Nanobody variants against a protein adenylyltransferase

The target was a protein adenylyltransferase, with this sequence: MSRDIAQVVREKREEILRISASHGAHNGRVFGSVARGEAGPDSDVDFLVDMGPEHSPWFPGGLLMDLQDLLGCQVDILTEDALHWYIRDRVLEEAVPL

The binder, a nanobody numbered sequentially along its chain, started as: QVQLVETGGGLVQPGGSLRLSCTASGFTISDYYMHWVRQAPGKGLEWLSSIGRNHKYKSYADSVKGRFTISRDNAKNTLYLQMNSLQPDDTAVYFCAGDGSYEDGEYEYYWGQGTQVTVSS

A model of the two together, with the target as the first chain:
Amino acid sequence: MSRDIAQVVREKREEILRISASHGAHNGRVFGSVARGEAGPDSDVDFLVDMGPEHSPWFPGGLLMDLQDLLGCQVDILTEDALHWYIRDRVLEEAVPL
Amino acid sequence: QVQLVETGGGLVQPGGSLRLSCTASGFTISDYYMHWVRQAPGKGLEWLSSIGRNHKYKSYADSVKGRFTISRDNAKNTLYLQMNSLQPDDTAVYFCAGDGSYEDGEYEYYWGQGTQVTVSS
Repeated sequence: MSRDIAQVVREKREEILRISASHGAHNGRVFGSVARGEAGPDSDVDFLVDMGPEHSPWFPGGLLMDLQDLLGCQVDILTEDALHWYIRDRVLEEAVPL
Repeated sequence: QVQLVETGGGLVQPGGSLRLSCTASGFTISDYYMHWVRQAPGKGLEWLSSIGRNHKYKSYADSVKGRFTISRDNAKNTLYLQMNSLQPDDTAVYFCAGDGSYEDGEYEYYWGQGTQVTVSS
């Protein structure tokens, strides 16, 4: 049975936030097709997070893997530092807090 | 004893390719997320790529997306990084790592010793 990925993200909100914190991330937000209400069954989920001072050398790799296992779909993660140069205006305009 | 050993580094010309291998001993990688990280001379560590258990999910840093491909062969207990279109800025020591999920609140991880990759004319 195909699940609505936006609904899965809402249902697992607290676990997403807990897993993010365990990797040193906070202020989790969703952007992209899920935030715009345009997600299909094969859509990625795009998260924007703030990275805290304590994180593994392979951050965000571990967080990506945990969230992909949790959600059953491809996940992408951006940090605020990456935003200032790259796609800042688009991402900030559409990002929705978890 | 537990060990991750990277091989396949070396000197390559710009535009060239290399394939790195990372073989585990003392544990099986099938239960672990696996990662590649590099450190350029005088710089900090840079995450490059991660792969999930059973090859299901792969993720890449923007700096290497489209040029590098992560893969794993759980039967050989080995992680790979195929690196294409190499440039001088890719010169670094490349490390593999493996970690488990945070199922029981304990973080278990393994780190390799690194292999040198030098991209130079």

All structures were computer models, and all effects on binding were predicted from them rather than measured.

Trial 1 made the binder substitutions Y33→N in CDR1 and E103→Y in CDR3, and the pair was predicted to bind better. Y33 had rested against target M65 and D66, hydrogen bonding to D66 and D69. The smaller asparagine kept the M65 contact and the bond to D66, while position 103 had no steady contact before or after. Nearby, binder R53 gained a salt bridge to target D66 and binder N54 bonded to D69, though the binder's K58 backbone lost its bond to Q74. This polar rearrangement may explain the gain. The variant became the reference, the design on which further substitutions were made.

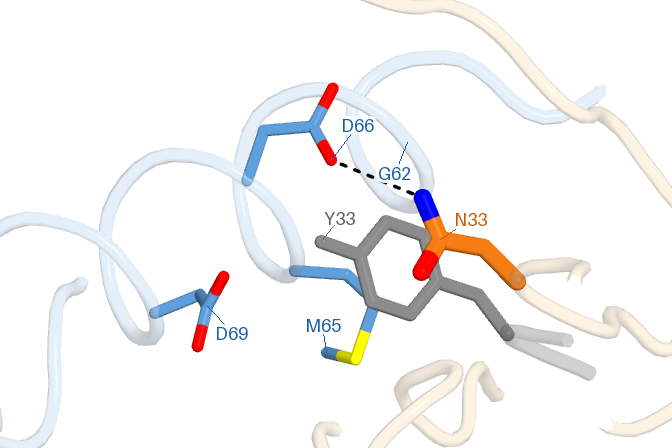
Y33→N beside target M65, D66 and D69, with the old side chain gray, the new one orange and target residues blue. The close-ups each come from a single predicted structure, whose polar contacts are dashed; the discussion ignores those that don't recur across predictions.

Trial 2 combined H35→R in CDR1 with D99→W in CDR3, and the calculation strongly disfavored it. H35 had lain against target W58 and G61, and binder D99 had hydrogen bonded to W58. The variant could not be placed reliably, so crowding around that tryptophan was only a plausible explanation.

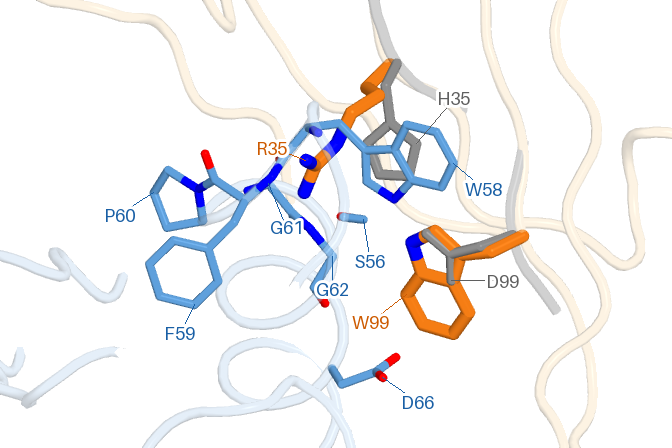
H35→R and D99→W laid onto the reference pose, near target W58 and G61.

In trial 3, the CDR2 substitutions S50→H and I51→M were predicted to bind far worse. The small serine had fitted against target G61 and M65, whereas the isoleucine only grazed M65. No trustworthy complex emerged. Glycine lets a partner approach a helix closely, and there may have been no room for a histidine ring.

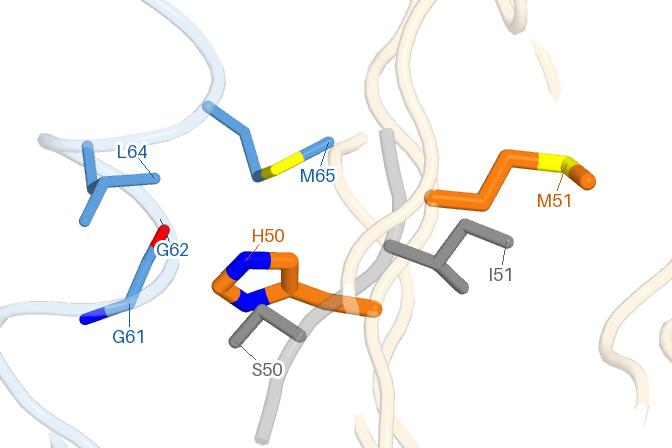
S50→H and I51→M near target G61, L64 and M65.

Trial 4 paired G52→F in CDR2 with Y109→L in CDR3 and was strongly disfavored. G52 had just reached target M65, and Y109 had leaned on target W58. With no dependable model of the variant, either added bulk at 52 or the missing aromatic ring at 109 could have been responsible.

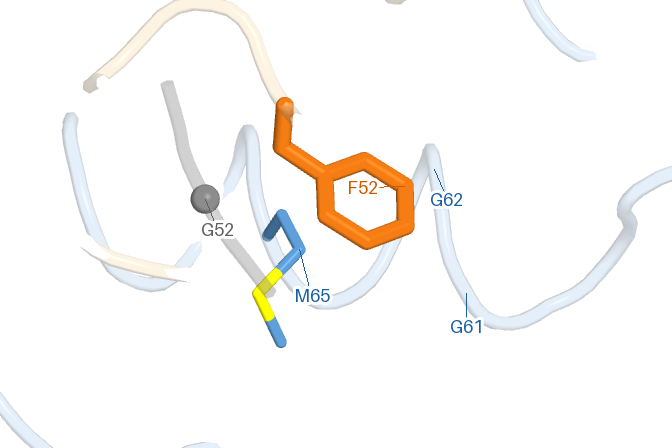
G52→F near target G61, G62 and M65.

Trial 5 introduced G52→K and K58→Y, both in CDR2, and predicted binding was far worse. The original residues had only brushed target M65, with K58 also skimming target Q74, and the variant's placement was uncertain. Such light contacts did not explain the size of the loss, although a long, charged lysine may have been hard to accommodate at 52.

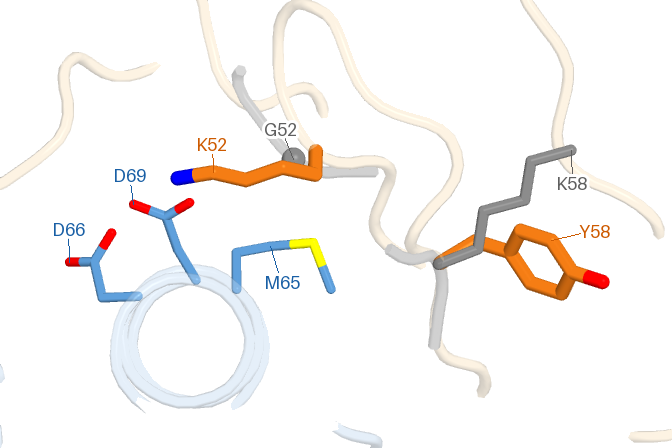
G52→K and K58→Y with target M65, D66 and D69.

Trial 6 made G52→N alone, and the calculation favored it. Where glycine had hardly touched the target, asparagine settled against M65 and hydrogen bonded to D69. Its short, neutral amide apparently suited a spot where a hydrophobic side chain sat beside an acid. Binder N54 gave up its own bond to D69, and binder H35 lost contact with target G61, but N52 was carried into the new reference.

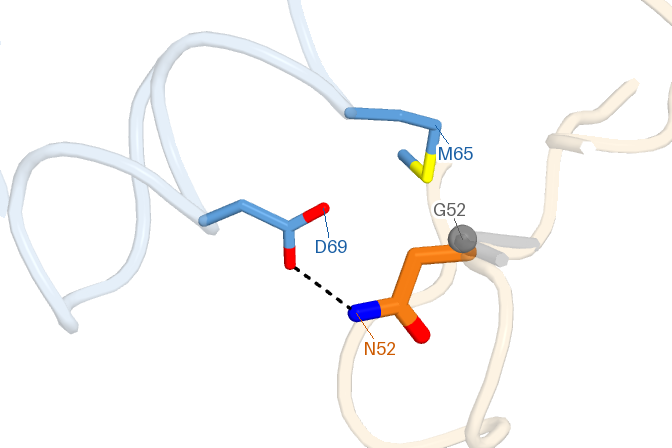
G52→N beside target M65 and D69.

Trial 7, the single CDR1 substitution H35→F, was predicted to bind far worse. Histidine had sat against target W58, and phenylalanine yielded no reliable arrangement. An aromatic ring was evidently not enough. Taken with the arginine variant, this suggested a need for histidine's compact size or its particular hydrogen bonding geometry.

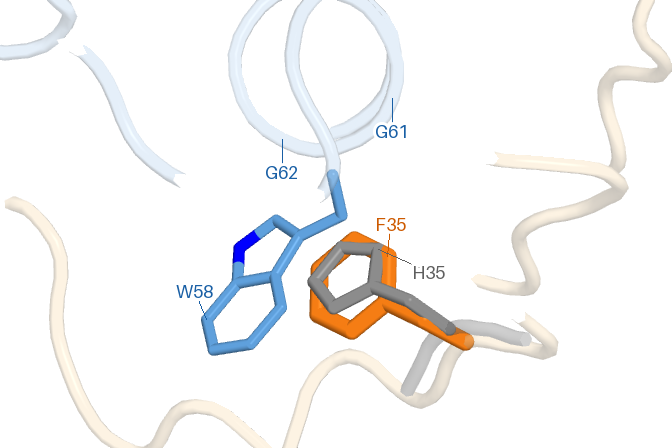
H35→F near target W58, G61 and G62.

Trial 8 brought together S50→D and Y109→T, which the calculation heavily disfavored. Binder S50 had met target G61 and M65, and binder Y109 had met W58, but the new contacts could not be established. Burying a charge against the helix could have been costly, as could taking a ring away from W58. The pairing left these possibilities unresolved.

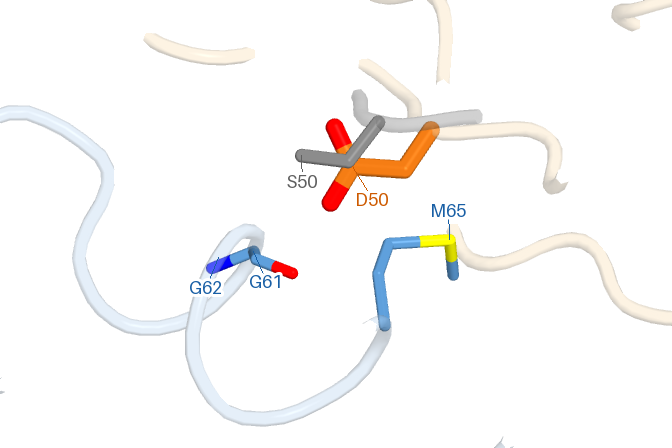
S50→D near target G61, G62 and M65.

In trial 9, I51→V in CDR2 and Y107→L in CDR3 left predicted binding about the same. Valine grazed target M65 as isoleucine had, leucine lost the tyrosine's faint contact with target W58, and binder H35 regained G61. Both substituted positions seemed peripheral, and the reference stayed as it was.

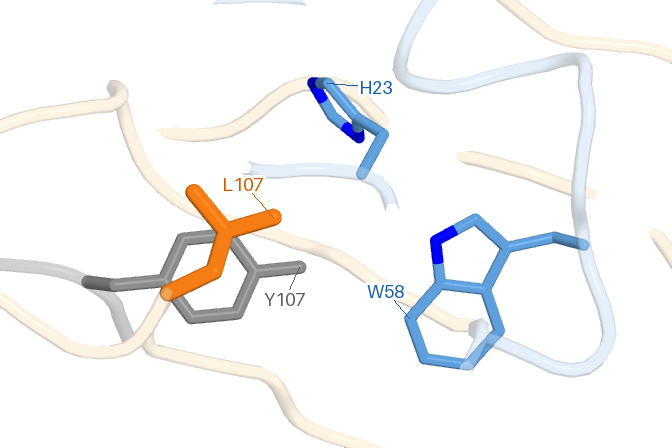
Y107→L with target H23 and W58.

Trial 10 changed CDR2 with N52→K and Y57→S, and the variant was predicted to bind far worse. It removed the amide that bonded to target D69, along with a tyrosine that lay across target Q68, G72 and C73 and hydrogen bonded to the backbone of G72 and C73. No convincing complex was found, but serine was probably too short to do the tyrosine's work.

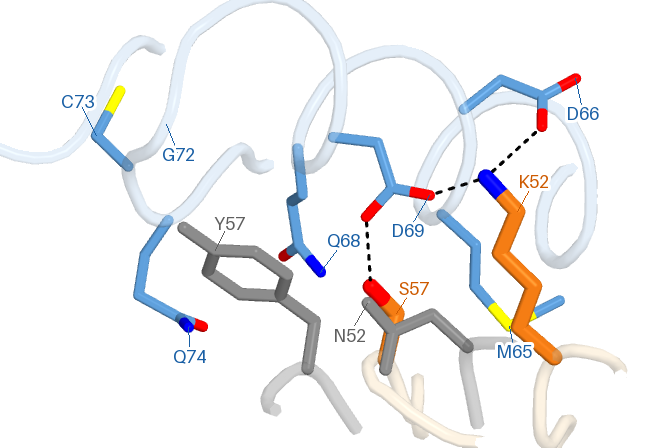
N52→K and Y57→S near target Q68, D69, G72 and C73.

Trial 11, with Y57→L and D99→W, was strongly disfavored. Leucine still touched target Q68 and C73 but had no hydroxyl for the backbone hydrogen bonds. Tryptophan contacted target W58 and G62, without the aspartate's bond to W58. Binder N52 and K58 picked up hydrogen bonds, while binder N33 lost its bond to D66, S50 its contact with G61, and R53 its salt bridge to D69. The new contacts apparently could not replace the old, though neither substitution could be blamed alone.

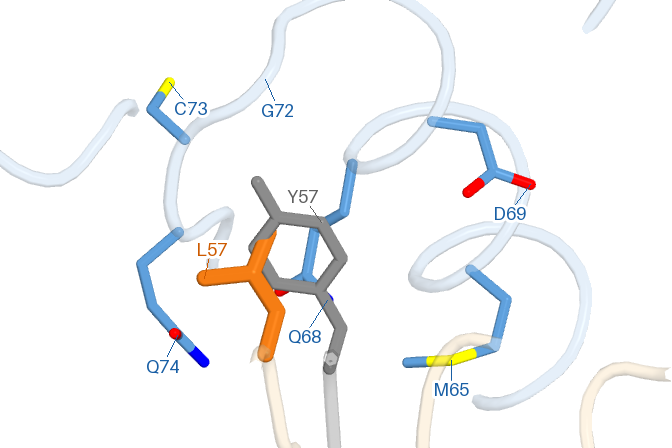
Y57→L beside target Q68, G72, C73 and Q74.

Trial 12 made A97→M in CDR3, which was predicted to bind worse. Alanine had touched target W58, and methionine reached P57 as well. However, the binder's framework residue W111 lost contact with both. The longer side chain seemed to have won its extra reach by displacing a useful neighbor.

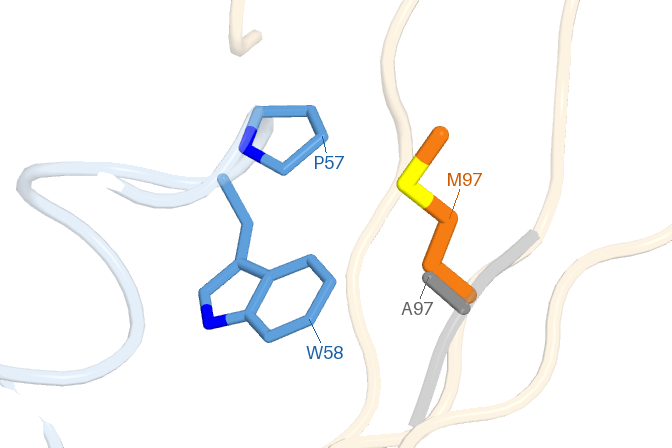
A97→M beside target P57 and W58.

Trial 13 combined A97→I and Y102→Q in CDR3 and was favored by the calculation. Isoleucine sat against target W58 and, unlike methionine, left binder W111 in contact. Glutamine gave up the tyrosine's contact with target S22. Elsewhere, binder S59 gained target L64, while binder R53 lost its salt bridge to D69 and binder D99 stopped packing against W58. A compact, branched side chain may have fitted well at 97, but the credit belonged to the pair, and both entered the reference.

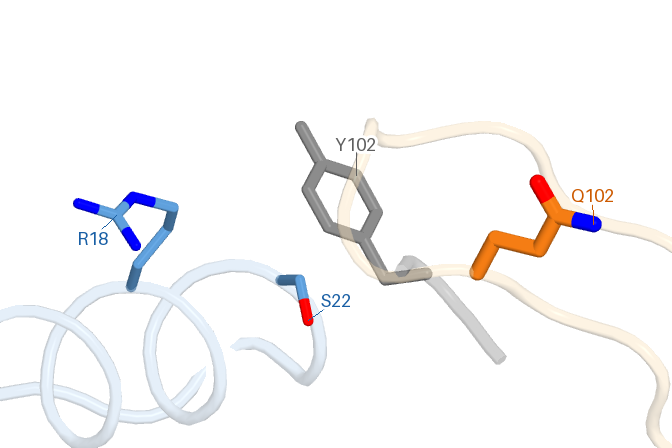
Y102→Q with target R18 and S22.

Trial 14, Y103→W in CDR3, made no appreciable difference to predicted binding. The tyrosine had by now come to rest on target I19, whereas tryptophan found no lasting partner. That contact therefore seemed to matter little, and the reference kept Y103.

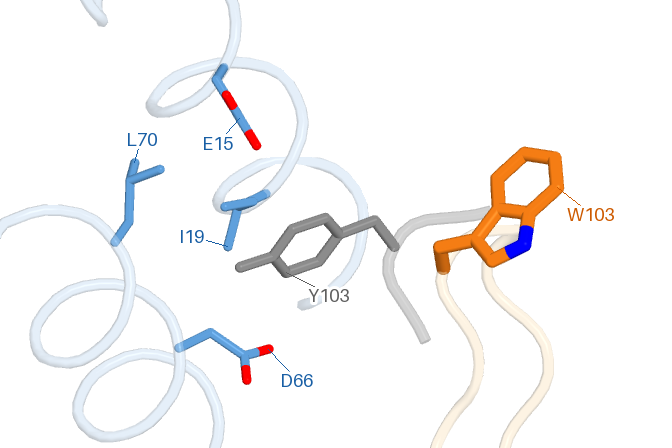
Y103→W with target E15, I19, D66 and L70.

Trial 15 restored starting residues through N33→Y and Q102→Y, and it was predicted to bind far worse. N33 had touched target M65, Q102 had no stable contact, and the variant could not be positioned with confidence. The contacts did not explain this, since both tyrosines had been accommodated in the starting design.

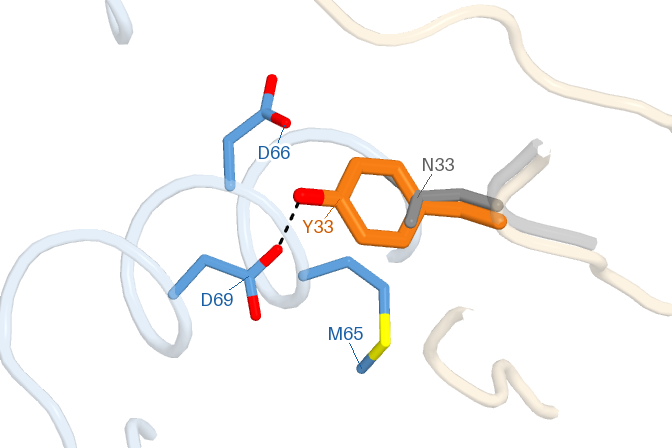
N33→Y near target M65, D66 and D69.

Trial 16 paired N33→Y with I97→A, and the calculation neither favored nor disfavored it. The tyrosine added hydrogen bonds to target D66, D69 and the M65 backbone, and alanine still touched target W58. Binder R53 recovered its salt bridge to D69 and binder D99 its packing against W58, but binder N52 lost M65. A richer polar network thus brought no net predicted gain, and the reference stood. Since Y33 was tolerated here, the loss in trial 15 probably depended on the residues accompanying it.

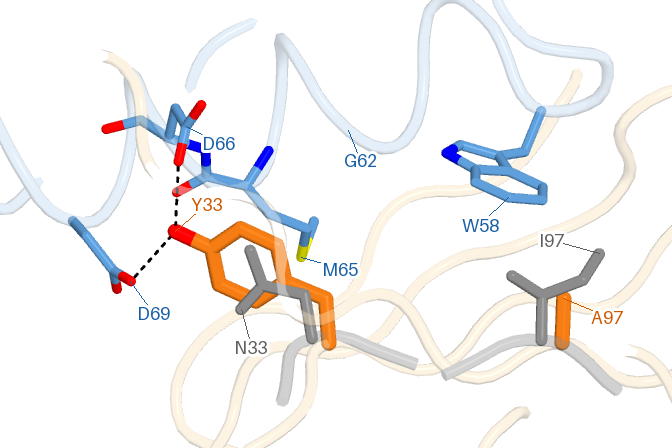
N33→Y and I97→A with target W58, M65, D66 and D69.

The best design was the one from trial 13, carrying Y33→N, G52→N, A97→I, Y102→Q and E103→Y. Its interface was modelled with confidence, and it was predicted to bind far better than the start.

Its sequence was: QVQLVETGGGLVQPGGSLRLSCTASGFTISDYNMHWVRQAPGKGLEWLSSINRNHKYKSYADSVKGRFTISRDNAKNTLYLQMNSLQPDDTAVYFCIGDGSQYDGEYEYYWGQGTQVTVSS

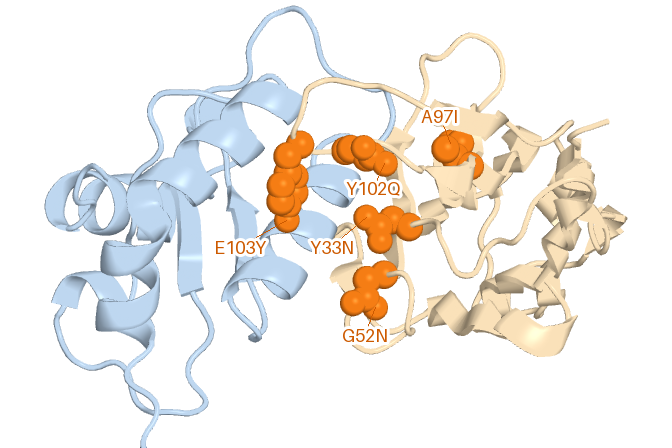
The whole final complex, with the target pale blue, the binder pale orange and side chains that differ from the start as orange spheres.

The predictions favored a binder that enclosed target W58 and its neighbors without crowding them, using H35, I97 and Y109 together with framework V37, L45, W47 and W111. Along the target helix from G61 to D69, they favored small, neutral, polar side chains at binder positions 50 and 52, with the clearest evidence for N52, while position 33 accepted asparagine or, in some settings, tyrosine. At the target's G72 and C73 loop, the favored designs kept binder Y57, with a ring for packing and a hydroxyl for the backbone. Binder positions 51, 103 and 107 tolerated some change.

The predictions argued directly against phenylalanine at 35 and methionine at 97. On the weaker evidence of paired substitutions, they also argued against arginine at 35, bulk or charge at 50 and 52, tryptophan at 99, and giving up the tyrosines at 57 and 109.